Target, an HTH cro/C1-type domain-containing protein from Bacteroidota: MTKISKEDNVFLKALGKRIRDIRKEKGFTQVELGDMIDMEKPNMNRLEKGGTNPTILTLKKICIALGITLDYLLLDLQQND

Starting binder, a nanobody (VHH): QVQLQESGGGLVQPGGSLRLSCAASGDISRFELMGWYRQSPGKQRELVATIISNGKKHHVYSVKGRFTISRENAKNAWYLQMNSLKPEDTGVYYCHAILSFTESSWGQGTQVTVSS

This is the structural model for those sequences.
């Protein structure tokens, strides 16, 4: 049984895309960002595609490695229906 | 808060070297990330290199093998050693820090010009 709702899956995909976009803008490969935060490339790729629900501590590591604050990461994740 | 001040910029010939310094008004052993950005005329500010609190470093592809970030916690400073400089490295270089998950700081910038 899945524990993740459709709405939560949409959010996780948006979060993953946001991380991928910032990573690319900052000039990191998935391997390079993964190395900074001790995450293997397949796990980084799965996260960027919305396939995992990262812990807040994982998000902290990502923000620090990318040189951003939490509010910058989360700003564009709001959806307007 | 924390104030950052760059030094060491200047005019240099292609192939030359410069060492940039960033002095912090706070205890950098408590910072999460220290870094360098640069901005060329007409372009957006771009990341050059970072070092995080555990000592891991990242250098963008265009500077790998030529630039090296380092830090000296005892002096509350970090550095960018720039070797084999090219005209495309010309720009204003800014130091940057992530102080915590929610707080960051920037320096005012120092000019680096690489020209024959």

The target site combines helical residues, including K26, D35, M36, K60, C63, I64 and L70, with loop residues such as F28, D38 and G67 to T69. Numbering is sequential along each chain, without antibody conventions. Every structure and outcome here is computed, and none has been tested experimentally. Each variant edits the incumbent, the best binder so far, and is compared with it.

## Variant 1

Binder K56 (CDR2) salt-bridges target D38, hydrogen-bonds to the D35 backbone and touches M36. Binder I98 (CDR3) meets target G67 and I68. Is predicted binding lower or higher after K56P+I98F?

Result: Much lower, with no reliable placement on the target. Proline cannot make lysine's polar bonds and phenylalanine adds bulk, so either could be responsible.

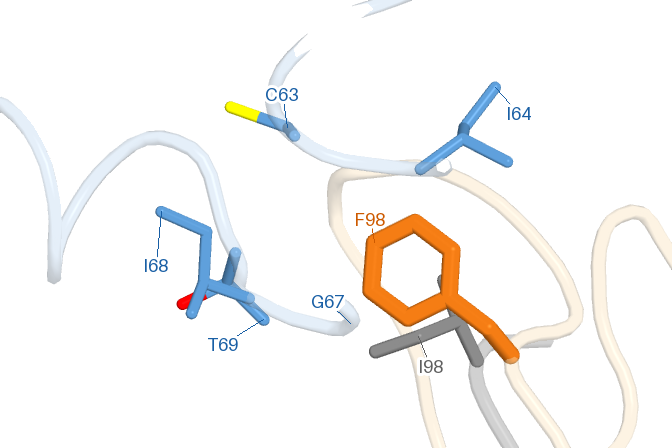
I98F near target G67 and I68, with the old side chain gray, the new one orange and target residues blue. These views use one predicted model apiece and draw its polar contacts as dashes; a bond that most other predictions lack is treated as absent in the text.

## Variant 2

Binder H58 (CDR2) rests against target F28, E32 and M36. Binder F101 (CDR3) contacts target I56, L59, K60, C63 and L70, with a backbone hydrogen bond to L70. True or false: H58D+F101Y strengthens predicted binding.

Result: False; it gets far weaker, and no dependable complex emerges. Aspartate may be repelled by target E32, though the edits are not separated here.

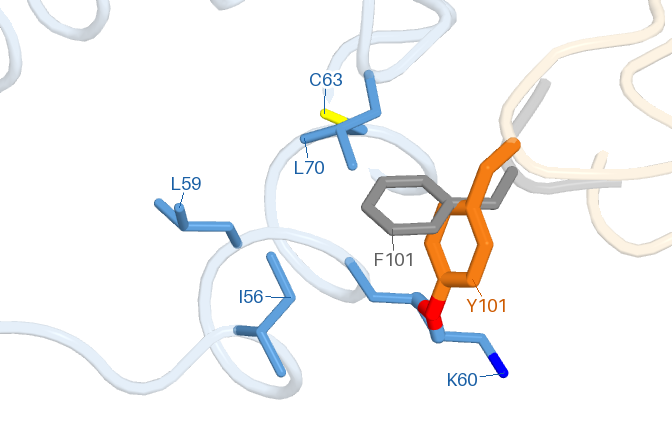
F101Y with target I56, L59, K60, C63 and L70.

## Variant 3

Binder L33 (CDR1) touches target I64, A65 and G67, while binder F101 covers the patch around target C63. Could L33F+F101A boost affinity?

Result: No, predicted binding stays about level. F33 reaches only target G67, and A101 keeps just the backbone bond. New contacts, binder E32 with target K60 and binder I52 with target I64, may compensate.

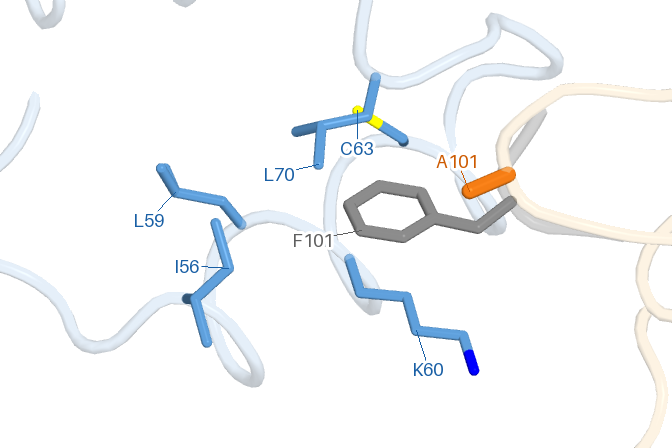
F101A with target I56, K60, C63 and L70.

## Variant 4

Binder K56 pairs with target D38, and binder S104 (CDR3) grazes target T69. Assume K56Y+S104R is introduced. Is binding predicted to drop?

Result: Yes, sharply, and the binder's position becomes uncertain. Tyrosine lacks the charge for the salt bridge, but R104 could also contribute.

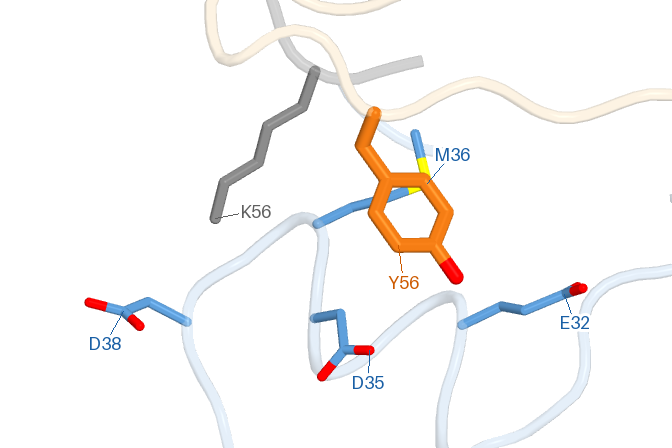
K56Y with target D35, M36 and D38.

## Variant 5

Binder K56 and H58 both touch target M36, beside acidic target residues. Is predicted binding lower or higher after K56R+H58G?

Result: Far lower, without a trustworthy docked structure. Arginine keeps the charge, so the missing histidine ring is a plausible cause, although arginine's shape may also fit poorly.

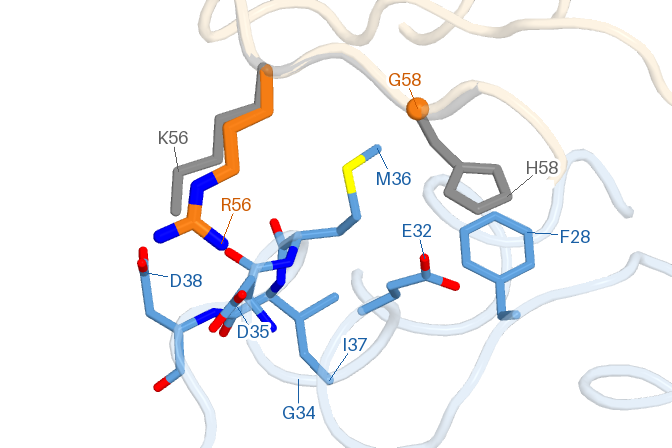
K56R+H58G laid onto the earlier design's pose, near target F28, E32, M36 and D38.

## Variant 6

Binder S104 only brushes target T69. True or false: S104R strengthens predicted binding.

Result: False; it gets much weaker. R104 hydrogen-bonds to the target I68 backbone and leans on T69, but binder Y37 loses its hydrogen bond to target K26, and binder L33 and K56 lose contacts too. The long, positive side chain may shift the whole binder.

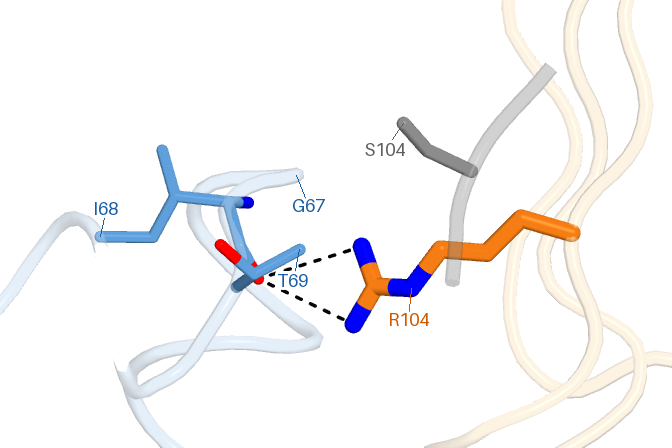
S104R with target G67, I68 and T69.

## Variant 7

Binder F101 lies against target I56, L59, K60, C63 and L70. Could F101Y boost affinity?

Result: No, predicted binding is essentially unchanged. Y101 retains target K60, L70 and the backbone bond, which apparently suffice. This points to H58D as the likelier problem in variant 2.

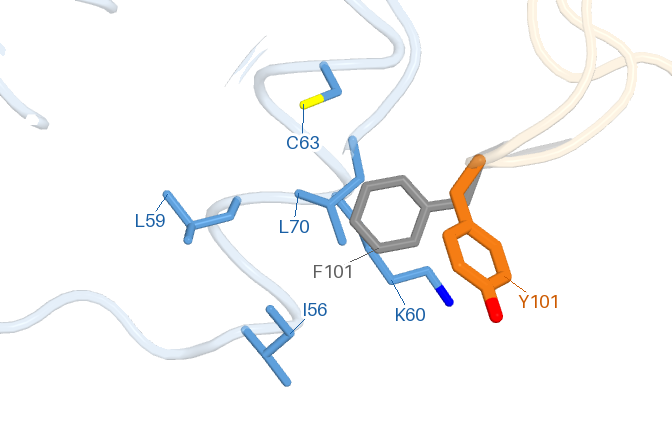
F101Y with target I56, K60, C63 and L70.

## Variant 8

Binder F101 covers a largely nonpolar patch, and its neighbor T102 skims target T69. Assume F101S+T102S is introduced. Is binding predicted to drop?

Result: Yes, it is predicted to drop. S101 keeps only the backbone bond, and S102 faintly contacts target T69 and D71. Since alanine at 101 was tolerated alongside L33F, serine's polarity or the edit at 102 may matter more than lost bulk.

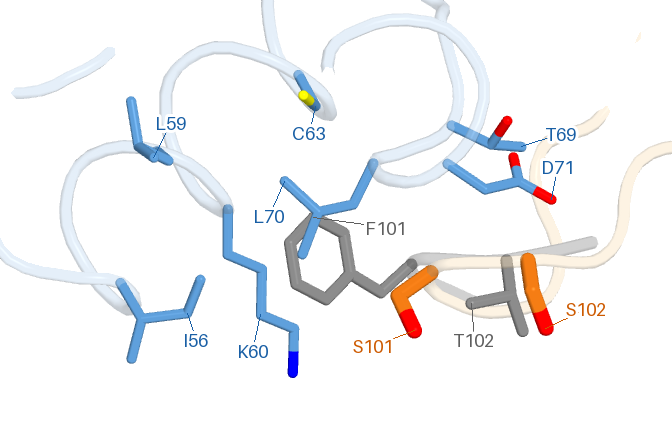
F101S+T102S with target C63, T69, L70 and D71.

## Variant 9

Binder F101 spans target I56 to L70, while binder S104 hardly reaches target T69. Is predicted binding lower or higher after F101L+S104D?

Result: Higher, and this becomes the incumbent. L101 touches target K60 and keeps the backbone bond, while D104 remains marginal. The contacts do not explain the gain, and neither edit can take sole credit.

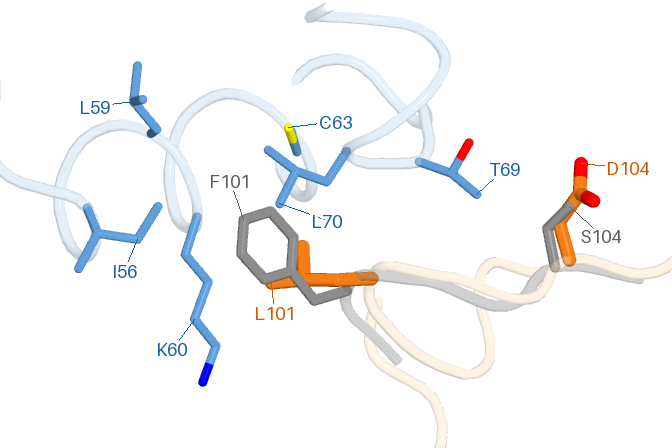
F101L+S104D with target K60, T69 and L70.

## Variant 10

Binder E32 (CDR1) sits against target I64. True or false: E32I strengthens predicted binding.

Result: False; it gets far weaker, with no credible binding arrangement. Despite that nonpolar neighbor, glutamate may be needed for its charge near target K60, or branched isoleucine may distort the loop.

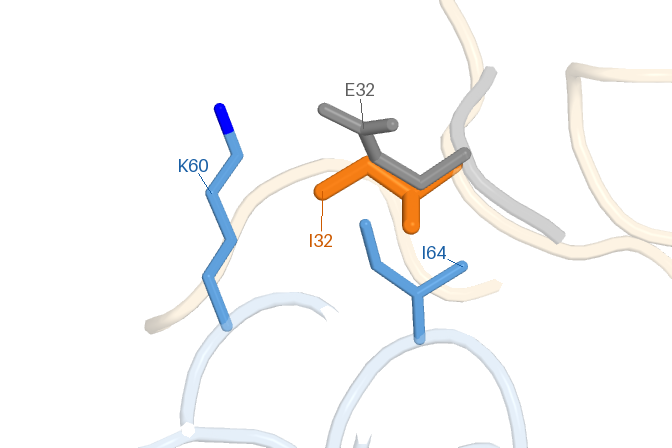
E32I with target K60 and I64.

## Variant 11

Binder E32 meets target I64, and binder H96 (CDR3) lightly touches target G67. Could E32F+H96R boost affinity?

Result: No, predicted binding falls steeply and the complex is poorly defined. This fits a preference for glutamate at 32, though R96 may add its own penalty.

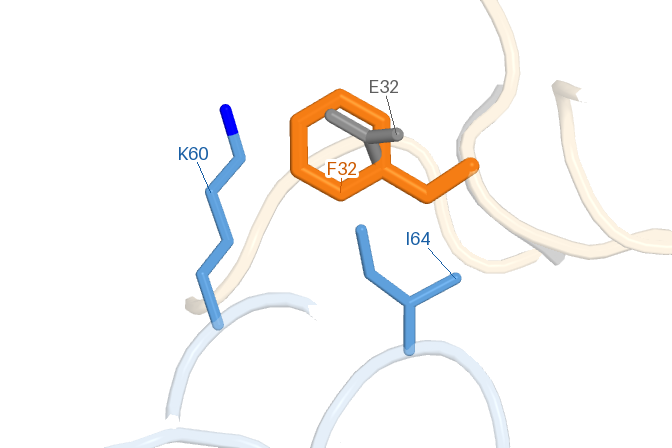
E32F with target K60 and I64.

## Variant 12

Binder I98 contacts target G67 and I68. Assume I98M is introduced. Is binding predicted to drop?

Result: No, it is predicted to rise, making this the incumbent. M98 keeps both contacts and adds target C63 and I64. Its longer, flexible chain probably reaches nonpolar surface that isoleucine cannot.

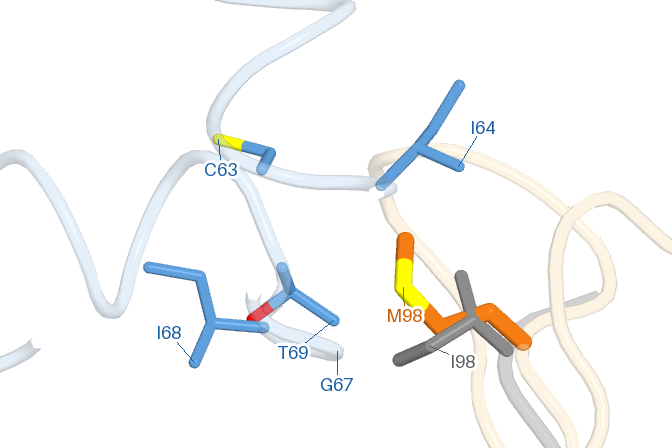
I98M with target C63, I64, G67 and I68.

## Variant 13

Binder M98 touches target C63, I64, G67 and I68. Binder L101 touches target K60 and C63 and bonds to the L70 backbone. Is predicted binding lower or higher after M98A+L101W?

Result: Much lower. W101 spreads to target I56 and L59, but A98 makes no lasting contact. Broader coverage at 101 seemingly cannot offset the gap at 98, though tryptophan itself may be unfavorable.

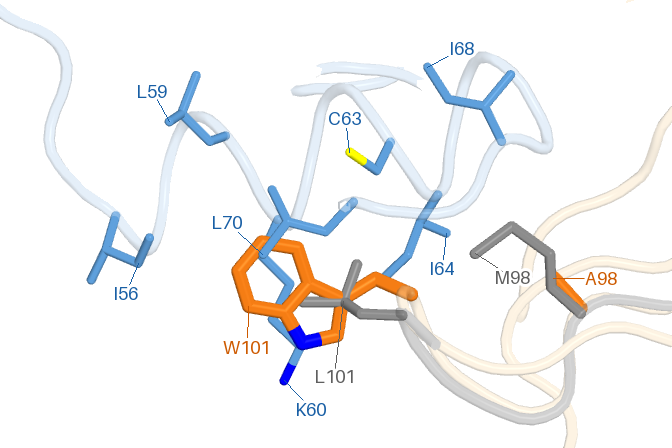
M98A+L101W with target I56, K60, C63, I64 and L70.

## Variant 14

Binder M98 bridges target C63 and I64 in the helix and G67 and I68 in the loop. True or false: M98T strengthens predicted binding.

Result: False; it gets far weaker. T98 keeps only the loop contacts, and binder L33 loses target I64. Threonine is probably too short and polar here.

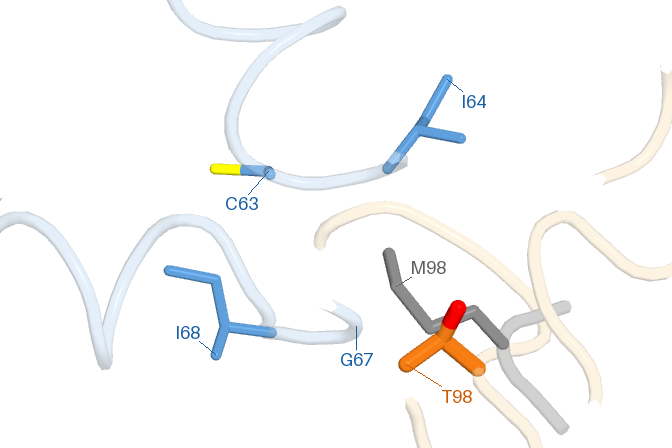
M98T with target C63, I64, G67 and I68.

## Variant 15

Binder I52 (CDR2) touches target M36 and I64, while binder K56 bonds to target D35 and D38. Could I52L+K56W boost affinity?

Result: No, predicted binding is greatly reduced. L52 keeps both partners. W56 lies against target D35 and M36 but forms neither the hydrogen bond nor the salt bridge, the likely source of the loss.

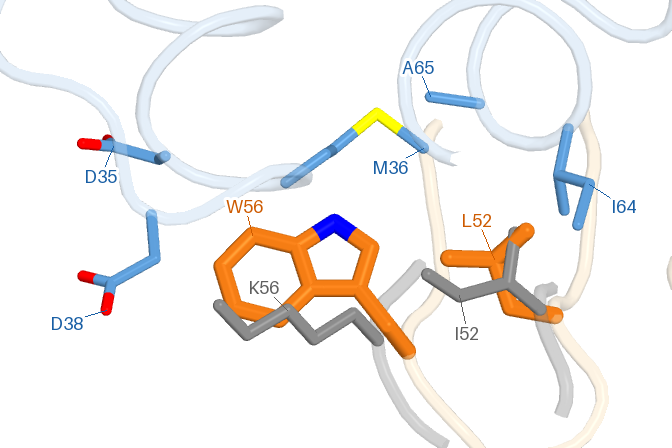
I52L+K56W with target D35, M36, D38 and I64.

## Variant 16

Binder H58 nestles against target F28, E32 and M36. Assume H58P is introduced. Is binding predicted to drop?

Result: Yes, substantially. P58 has no persistent contact, and although binder Y61 reaches target F28 and E32, binder K64 loses its salt bridge to target E32. Proline probably removes useful ring packing and disturbs the backbone.

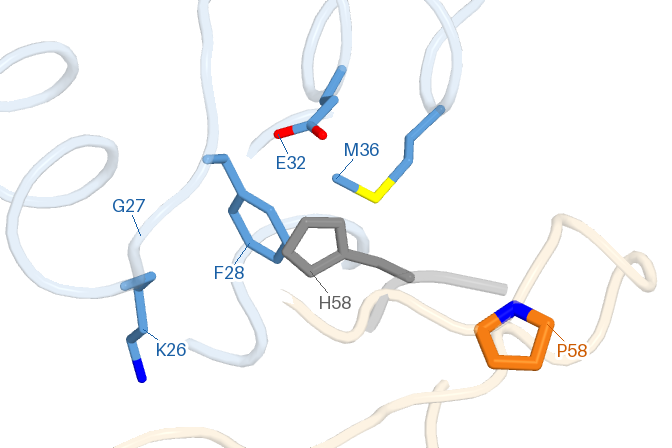
H58P with target F28, E32 and M36.

## Variant 17

Binder I52 meets target M36 and I64, and binder L101 meets target K60 and C63. Is predicted binding lower or higher after I52L+L101F?

Result: Higher, giving a new incumbent. L52 touches only target M36, while the restored F101 adds packing against target I64 and L70. Binder M98 and D104 both settle against target T69. A snugger CDR3 may explain the gain, but the edits are not isolated.

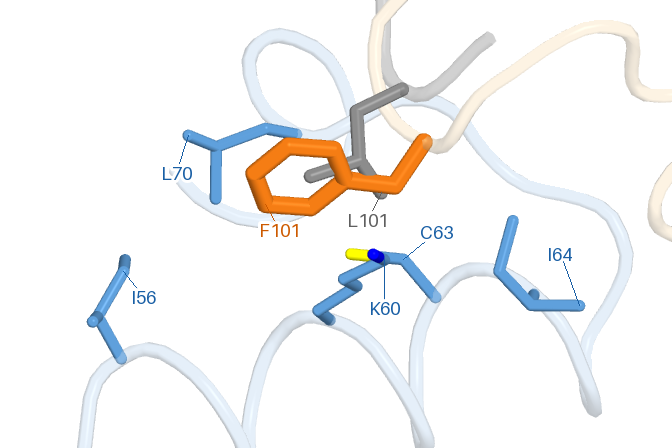
L101F with target K60, C63, I64 and L70.

## Variant 18

Binder L52 rests on target M36, and binder S100 (CDR3) has no stable partner. True or false: L52F+S100V strengthens predicted binding.

Result: False; it gets much weaker. F52 adds target A65 and V100 stays unengaged, while binder K56 loses its contacts with target D35 and M36. The larger ring may displace CDR2.

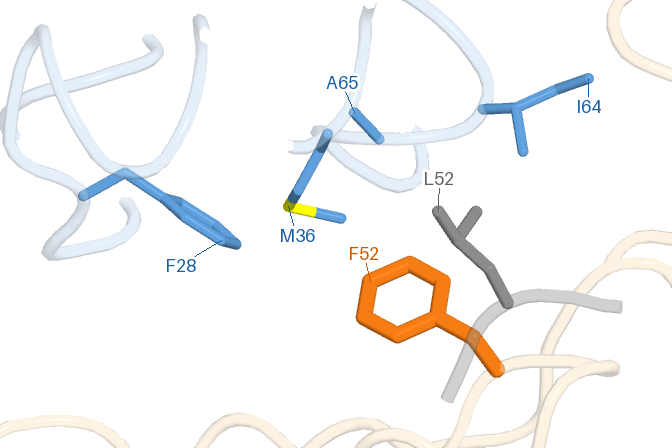
L52F with target F28, M36, I64 and A65.

## Variant 19

Binder L52 contacts target M36, and binder F101 contacts target K60, C63, I64 and L70. Could L52S+F101I boost affinity?

Result: No, predicted binding is reduced. I101 keeps those partners, but S52 loses contact and binder H58 slips from target G27 and M36. Serine is probably too small to cover the methionine.

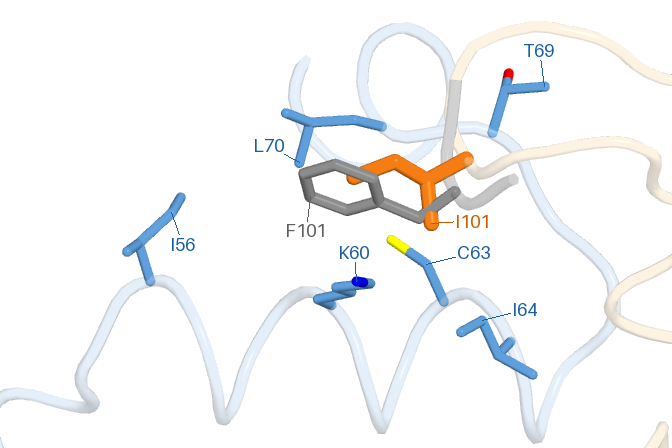
F101I with target K60, C63, I64 and L70.

## What the target wants

The best design is variant 17, which carries I52L+I98M+S104D and is predicted to bind far better than the start, with a confidently modelled interface.

Final sequence: QVQLQESGGGLVQPGGSLRLSCAASGDISRFELMGWYRQSPGKQRELVATILSNGKKHHVYSVKGRFTISRENAKNAWYLQMNSLKPEDTGVYYCHAMLSFTEDSWGQGTQVTVSS

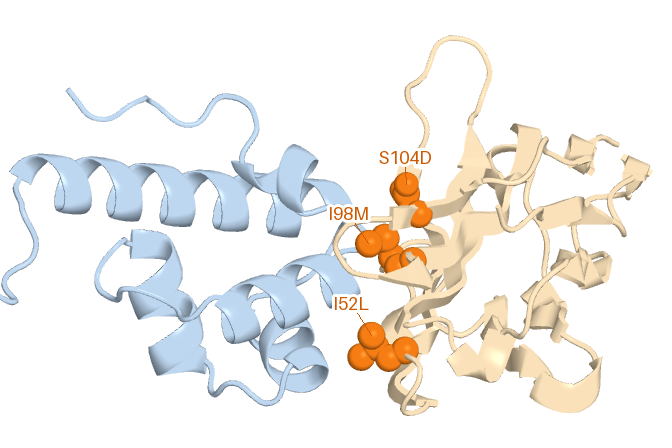
The final complex, with the target pale blue, the binder pale orange and side chains that differ from the start as orange spheres.

In CDR2, the predictions favor a medium aliphatic residue at 52 against target M36, lysine at 56 for target D35 and D38, and histidine at 58 beside target F28. They also favor glutamate at binder 32. Framework contacts, never edited, complete the interface: binder Y37 and L47 with target K26, and binder K64 with target E32.

In CDR3, they favor long, flexible methionine at 98. Position 101 bonds to target L70 through its backbone and tolerates several side chains, with phenylalanine in the best design. Aspartate at 104 accompanies a gain but is never tested alone.

The clearest predicted penalties come from isoleucine at 32, proline at 58, threonine at 98 and arginine at 104. Paired edits also caution against replacing K56 or putting very large or small residues at 52. Added contacts can accompany a predicted loss when established ones break elsewhere.